# A nanobody against a phage envelope protein, side chain by side chain

The starting design is a 125-residue nanobody that rests its CDR2 and CDR3 loops on the strands and neighboring loops of a phage envelope protein from Bacillales. Every structure and binding effect here is inferred by computation, not observed in an experiment.

Target: MLNEQAILQVVTSEENAGDFPKVIQGFKELGVTKYQFLVQRGVYVFWDEEENMVEATLNGVPMPVSTEISAEKLRVAIKEAQAGRIDFEQFVTLAGLAGIGLWEADLAAMKVTYIDNAGNDLVIEPIPSI

Starting nanobody: QVQLVESGGGSVQAGGSLRLSCAASGQTLSKYNVGWFRQAPGKEREGVAALSRLADITYYADSVKGRFTVSLDNAKNTVYLQMNSLKPEDTALYYCAAGRPSNARLLRPEGYKYWGQGTQVTVSA

Structure prediction before any mutation:
Amino acid sequence: MLNEQAILQVVTSEENAGDFPKVIQGFKELGVTKYQFLVQRGVYVFWDEEENMVEATLNGVPMPVSTEISAEKLRVAIKEAQAGRIDFEQFVTLAGLAGIGLWEADLAAMKVTYIDNAGNDLVIEPIPSI
Amino acid sequence: QVQLVESGGGSVQAGGSLRLSCAASGQTLSKYNVGWFRQAPGKEREGVAALSRLADITYYADSVKGRFTVSLDNAKNTVYLQMNSLKPEDTALYYCAAGRPSNARLLRPEGYKYWGQGTQVTVSA
């Protein structure tokens, strides 16, 4: 069942530790169809197909969102995060500076979309699958 | 299930101000993303301003940033659009809309399920 405790179990499970594809599969087994990270609030929001919603902080940190939009700055930040050169708090900071209000992980399409403060899809990245 | 009724439109000279209201009935707007859209004759409906209920973020089209402000009064179940420094190009039929909170594309009409009938705003030079 989709609830905050179930989300925390998936994320903190010893079996899933450090294994993002296994975490994603755990979310799918709970019925999660998509989730969003809200940059200004520093929280995740998880949705099922019936629009039931669970909010969880997890590793989130709130950061301001710039009025200036830059896909180039965002792509650099994504590459730095993927390479392990910056931590999550640094990534959220840089995403906010690039004008990103939220990003959305669509678990049916297996894509992450970074959505700017004008409500446009700015950058789309695949979610690695097992 | 949600009915939306706009009011507050009218005629004003350039540089003037208007406040549009959108009263909702049927369900509370606190559970929805809310947006204002406009359509000038011969043009497509465009997003003007929107408020994401979950992200606590307001979105504005570039053409209205700094001049328009969207807000929600939960007690009155009413969303407002304060329009300052109006220009002739702001002349249009203005609609309010409500959409599911999981919709992340706040200035896109496709994300909105409930629509008002519109209120006319006319700005003369």
């Amino acid at each position: 069942m989709l609830n905050e405790q179930a989300i925390l179990q998936v994320v903190t499970s010893e079996e899933n530790a450090g294994d993002f594809p296994k975490v994603i599969q755990g979310f799918k087994e709970l019925g999660v169809t998509k989730y969003q990270f809200l940059v200004q609030r520093g929280v995740y929001v998880f949705w099922d197909e019936e629009e039931n919603m669970v909010e969880a902080t997890l590793n989130g940190v709130p950061m301001p969102v710039s009025t200036e939009i830059s896909a180039e700055k965002l792509r650099v930040a994504i590459k730095e995060a993927q390479a392990g050169r910056i931590d999550f708090e640094q990534f959220v900071t840089l995403a906010g500076l690039a004008g990103i209000g939220l990003w959305e992980a669509d678990l049916a399409a297996m894509k992450v979309t970074y959505i700017d403060n004008a409500g446009n899809d700015l950058v789309i990245e695949p979610i690695p699958s097992i | 299930q949600v009915q939306l009724v706009e009011s507050g439109g009218g005629s004003v000279q350039a540089g003037g101000s208007l406040r549009l209201s959108c009263a909702a009935s049927g369900q509370t707007l606190s559970k929805y993303n809310v947006g204002w859209f406009r359509q000038a004759p011969g043009k497509e409906r465009e997003g003007v301003a929107a408020l994401s209920r979950l992200a606590d973020i307001t979105y504005y089209a570039d053409s209205v940033k700094g001049r328009f402000t969207v807000s929600l009064d939960n007690a009155k179940n009413t969303v407002y659009l304060q329009m300052n420094s109006l220009k002739p190009e702001d002349t249009a039929l203005y609609y309010c809309a409500a959409g599911r909170p999981s919709n992340a594309r706040l200035l896109r009409p496709e994300g909105y399920k409930y629509w008002g009938q519109g209120t006319q705003v006319t700005v003369s030079a």

Numbering runs sequentially along each chain, with no antibody scheme. In CDR2, L54 lies against target L38, V45 and W47, while Y59 covers the target's N117–G119 loop. In CDR3, R100, P101 and S102 gather around target W47 and E51, and R105 reaches target E104 and D121.

Mutations are always in the nanobody. Each candidate is built on and compared with the template, the best design so far.

## CDR3 and the target's strands

The first candidate is S102G/A104G. S102 hydrogen-bonds to target K34, Q36 and E51 and leans on W47, while A104 grazes the surface around target L102. The predicted effect is strongly negative, and no reliable pose emerges. Two glycines may leave the loop too floppy, besides removing the serine's hydroxyl.

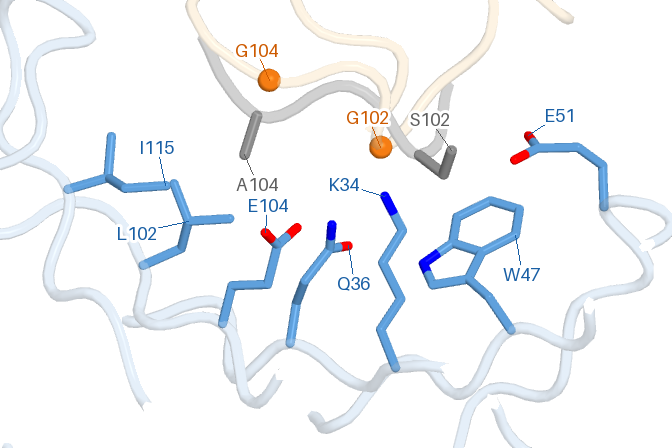
S102G/A104G laid onto the template's pose near target K34, Q36, W47 and E51, with old side chains gray, new ones orange and target residues blue. Each close-up shows one of several predicted models, with close polar atoms joined by dashes; only those that persist from model to model count as bonds in the text.

R100H/L106S changes an arginine lying against target E51 and a leucine that brushes target G119. It scores level with the template. H100 touches target W47 and hydrogen-bonds to E51, perhaps making up for the bond S102 loses there. S106 makes no lasting contact.

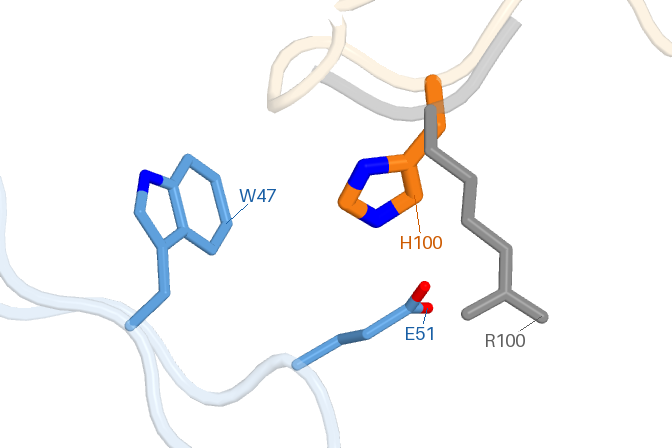
R100H beside target W47 and E51.

In A55Q/R105N, the alanine only skims target L38 and Q40, whereas the arginine forms salt bridges with target E104 and D121 and rests on I115. This candidate is inferior by the score. Q55 hardly engages, and N105 keeps just a hydrogen bond to target D121. A short, neutral amide probably covers this acidic patch less well.

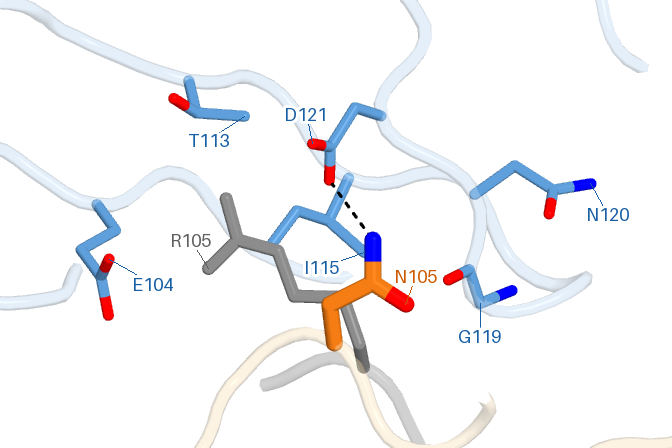
R105N with target E104, I115 and D121.

## Both loops around target W47

L54R/L106G replaces the leucine that sits on target L38, V45 and W47 and bonds through the backbone to R41, along with the lightly engaged L106. The predicted effect is neutral. R54 trades those contacts for target M53, and G106 still brushes G119. Possibly in compensation, R100 gains a salt bridge to target E51 and L107 settles on target A118.

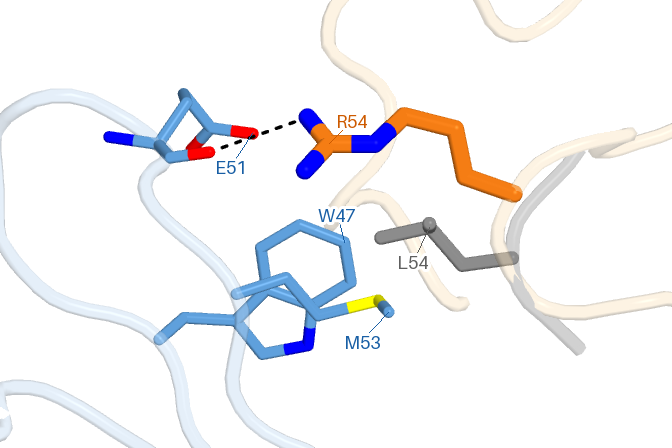
L54R near target W47, E51 and M53, with the old binder laid onto the new pose.

Y59R/S102P alters both the tyrosine on the target's N117–G119 loop and the serine bonded to target K34, Q36 and E51. It scores far below the template, without a dependable pose. Proline has neither a hydroxyl nor a backbone NH to donate, though the loss of the tyrosine's ring could matter too.

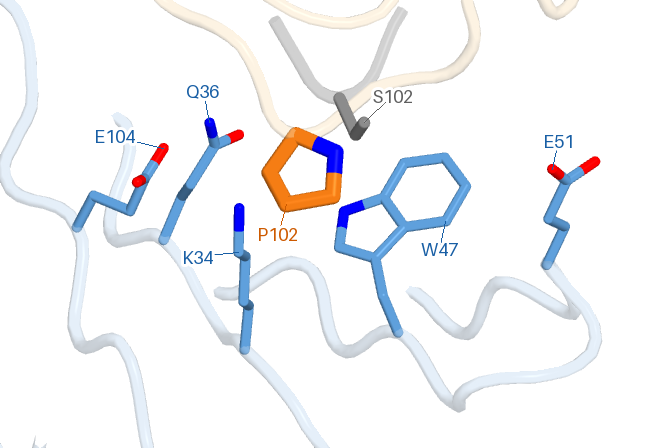
S102P among target K34, Q36, W47 and E51.

S102T/R108L revisits that hydrogen-bonding serine and changes an arginine with no stable target contact. The predicted effect is negative. T102 keeps the bonds to target K34 and Q36 but merely presses against E51, which now pairs with R100. L108 stays clear of the target. The extra methyl may fit poorly, but the mutations cannot be separated.

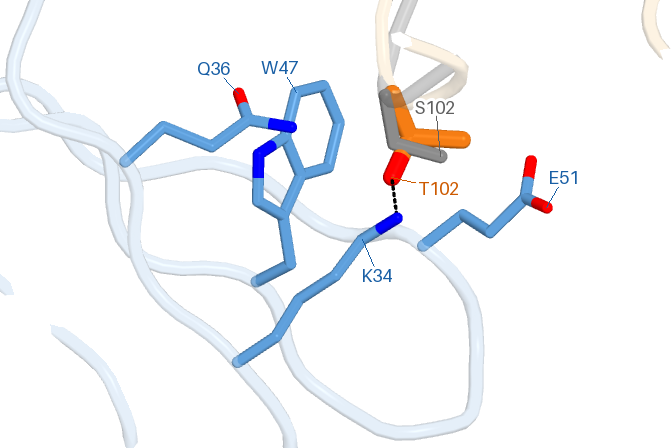
T102, from S102T, with target K34, Q36, W47 and E51.

## The acidic patch and the CDR2 edge

A104R/R105Q shifts the arginine one place, from its salt bridges with target E104 and D121 to a position that only grazes the surface. By the score, the result is far inferior. R104 takes over both salt bridges and lies on target T113 and I115, Q105 hydrogen-bonds to D121, and R100 leaves target E51. Making the same charge pairs from another position may displace the loop.

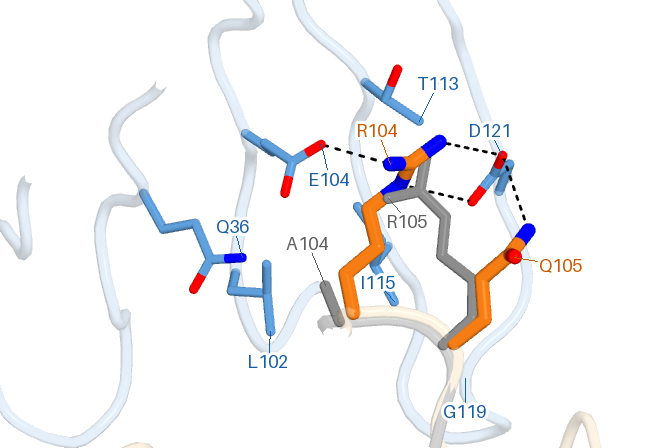
A104R/R105Q facing target E104, T113, I115 and D121.

Next comes I57M/R100G, where I57 skims target Q40 and R100 rests on target E51. This candidate lands far below the template and has no convincing pose. Since histidine was tolerated at 100, the trouble may be glycine's flexibility or missing side chain, although M57 could contribute.

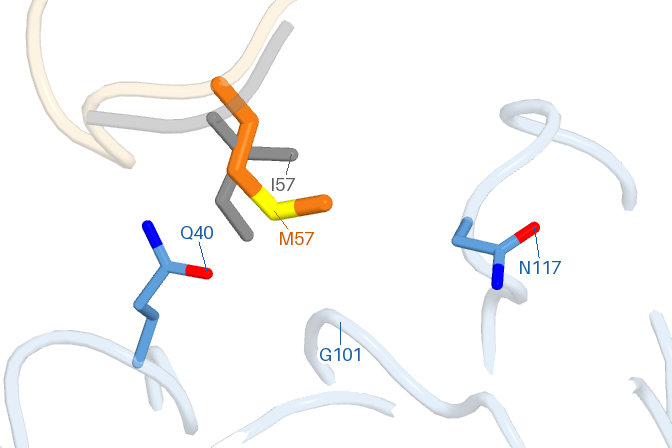
I57M near target Q40, G101 and N117.

A55L/I57D changes two peripheral residues, both close to target Q40, with A55 also brushing L38. The score is essentially unmoved. L55 now sits on target L38, while D57 makes no lasting contact. This edge appears to be forgiving.

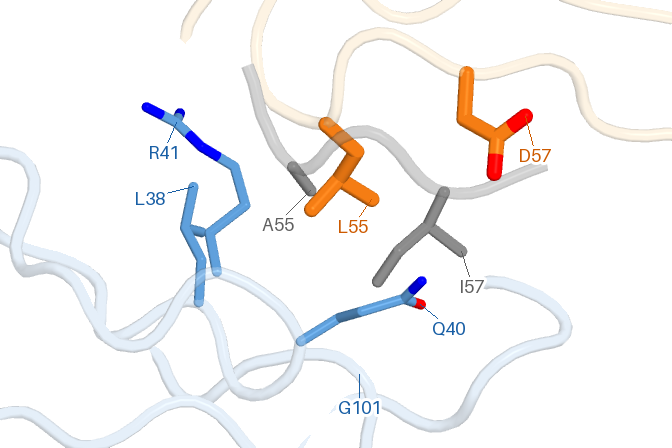
A55L/I57D alongside target L38, Q40 and R41.

## The target's N117–G119 loop and the W47 ring

Y59F/R105Y takes the hydroxyl off the tyrosine covering target N117–G119 and puts a ring in place of the arginine bridging target E104 and D121. The predicted effect is sharply negative, with no trustworthy pose. A bulky, uncharged tyrosine may suit the acidic patch poorly, but F59 cannot be cleared.

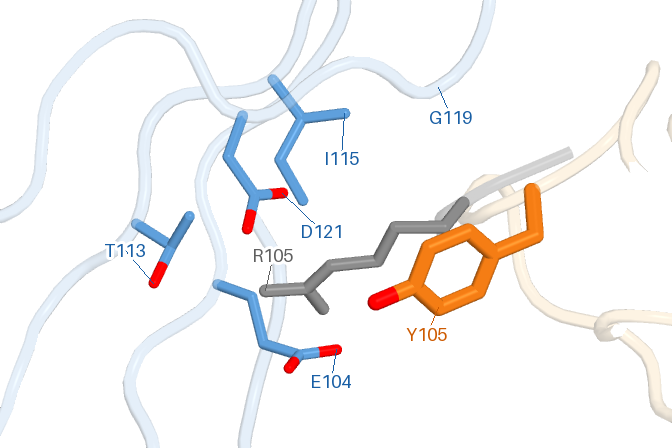
R105Y near target E104, I115 and D121.

A55W/Y59W puts tryptophans at the alanine skimming target L38 and Q40 and at the tyrosine on target N117–G119. It scores below the template. W55 reaches target Q36 and W47, while W59 holds N117 and A118 but loses G119. The large rings may be awkward to accommodate despite the added contact.

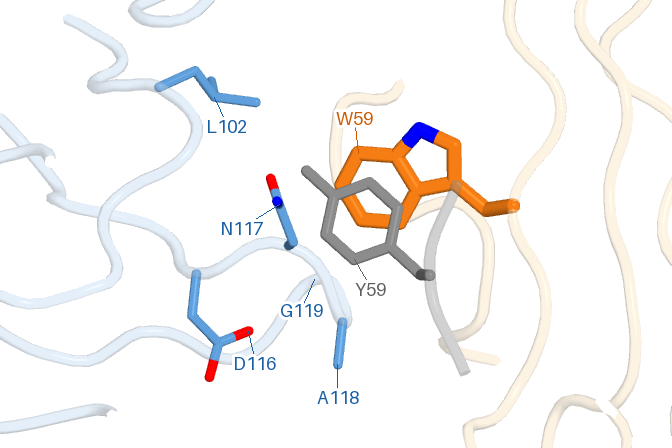
Y59W against target N117, A118 and G119.

P101L/R108I swaps the proline resting on target W47 and an arginine that stays off the target. The candidate is much inferior by the score, and its placement is uncertain. Leucine's branched shape might fit badly against W47, or I108 might disturb the loop; there are no reliable contacts to tell.

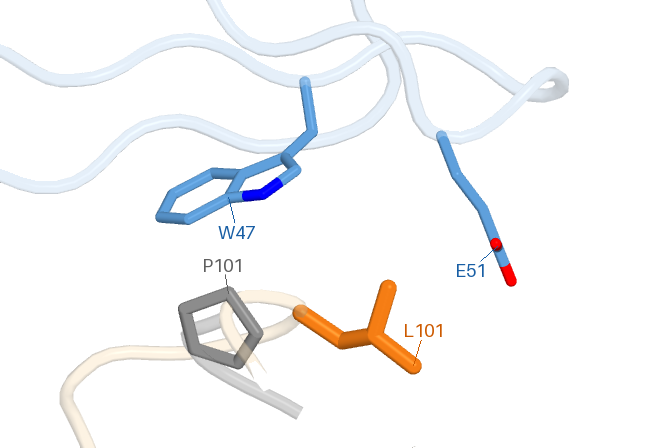
P101L next to target W47 and E51.

## The hydrophobic patch and the CDR3 backbone

L54V/A55Q shortens the leucine on target L38, V45 and W47 and lengthens the alanine near target L38 and Q40. The predicted effect is positive, and this becomes the template. V54 retains target L38, W47 and the backbone bond to R41, while Q55 lightly touches a wider area, including target L102 and N117. The pair may seat CDR2 more comfortably, though neither mutation can be credited alone.

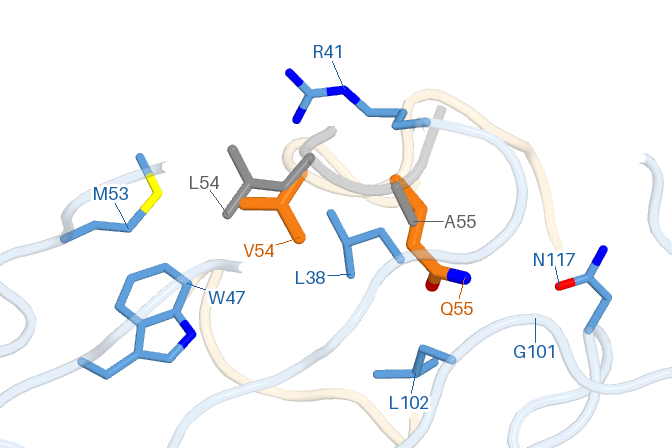
L54V/A55Q with target L38, R41, W47, L102 and N117.

On that template, A104P/K113D changes an alanine now resting on target L102 and a lysine with no regular target contact. It is superior by the score, so both mutations are carried forward. P104 stays on target L102, and D113 remains off the interface. L107 gains a backbone-to-backbone hydrogen bond with target A118, while Y59 loses target G119 and R105 loses target I115. Proline may steady the loop, though the charge reversal could also help.

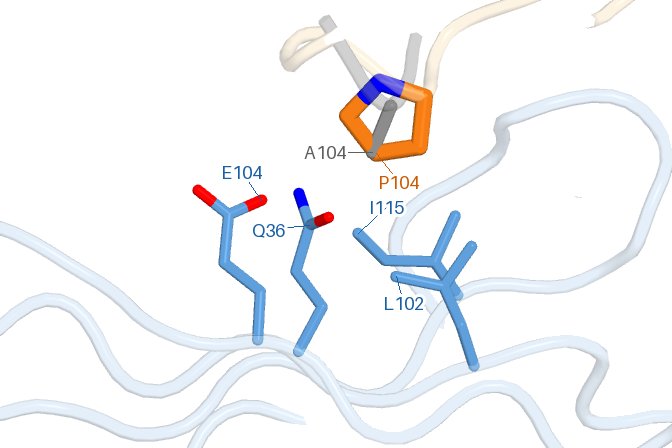
A104P near target Q36, L102, E104 and I115.

## CDR3 from target K34 to D121

P101M/R105H replaces the proline on target W47 and the arginine that pairs with target E104 and D121 and now touches G119. The two designs score about alike, and the template stays. M101 keeps target W47, so proline is not indispensable. H105 lies on target I115 and hydrogen-bonds to D121, and P104 adds contact with target E104 and I115. These gains may offset the lost salt bridges and L107's lost backbone bond.

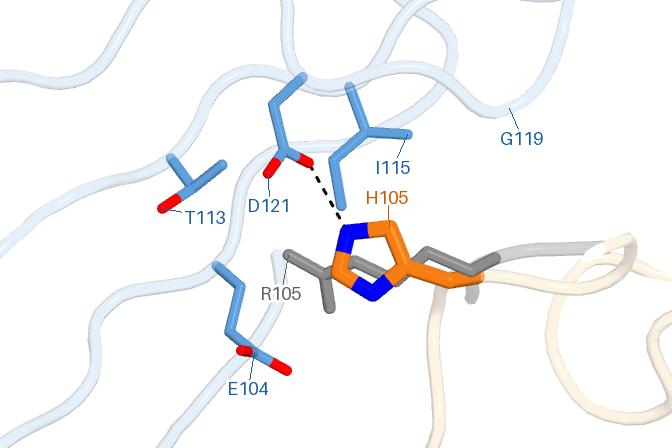
R105H among target E104, I115 and D121.

S102N/R105K changes the serine bonded to target K34, Q36 and E51 and the arginine spanning target E104 and D121. Here the predicted effect is negative. N102 keeps the backbone bonds but loses the side-chain ones, and K105 reaches only target D121. New bonds from Q55 to target N117 and R100 to target E51 apparently fall short of compensating.

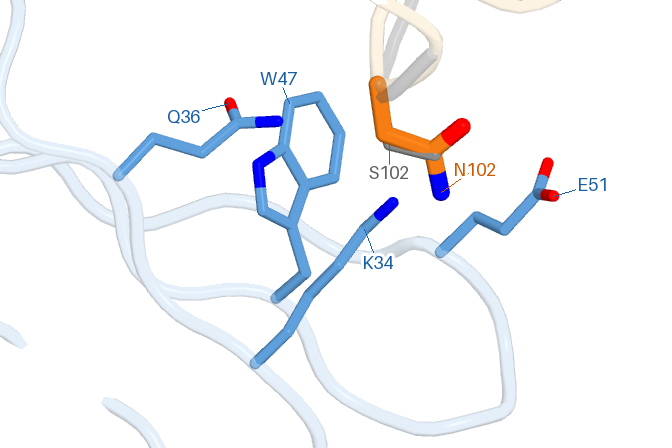
S102N with target K34, Q36, W47 and E51.

R105V/L106V puts valines at the salt-bridging arginine and at the leucine skimming target N117–G119. It scores below the template. V105 rests on target I115 but cannot bond to the acidic residues, and V106 only brushes target G119. The backbone bonds from V54 to target R41 and L107 to target A118 also vanish, suggesting a wider shift.

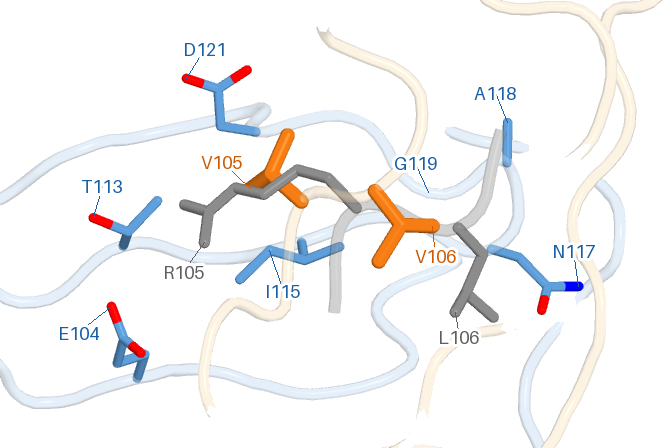
R105V/L106V near target E104, I115, G119 and D121.

## What this target wants

The best design carries L54V/A55Q/A104P/K113D. It scores far above the start, and its interface is predicted with confidence.

Final nanobody: QVQLVESGGGSVQAGGSLRLSCAASGQTLSKYNVGWFRQAPGKEREGVAALSRVQDITYYADSVKGRFTVSLDNAKNTVYLQMNSLKPEDTALYYCAAGRPSNPRLLRPEGYDYWGQGTQVTVSA

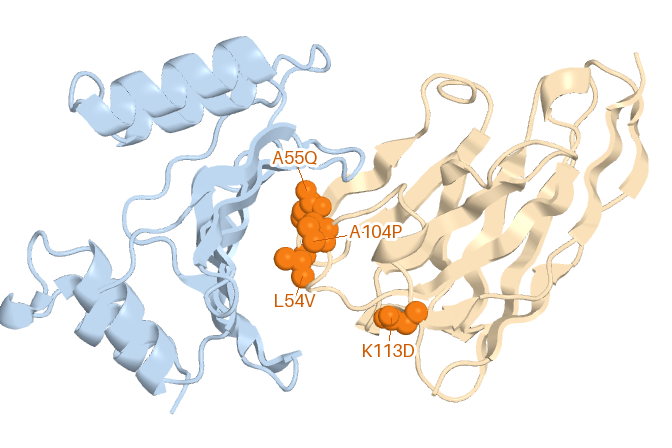
The final complex, with the target pale blue, the nanobody pale orange and side chains that differ from the start as orange spheres.

Because mutations came in pairs, preferences at single positions are inferences. The predictions favor a CDR3 centered on serine at 102, small and polar enough to bond with target K34, Q36 and E51 beside W47. Every candidate replacing it scores lower. Next to it, they favor arginine or histidine at 100 against target E51, and proline or methionine at 101 on target W47.

At 105, arginine spans target E104 and D121, and only histidine appears in a candidate that keeps pace. Proline at 104 sits on target L102, and L107 meets the backbone of target A118.

In CDR2, the predictions favor compact, hydrophobic valine at 54 on target V45 and W47, paired with glutamine at 55 on target L102. Tyrosine at 59 is best kept over target N117 and A118. Positions 57 and 106 look more permissive.

The predictions argue against glycines at 100, 102 and 104, paired tryptophans in CDR2, and moving the arginine from 105 to 104, even when its salt bridges survive the move.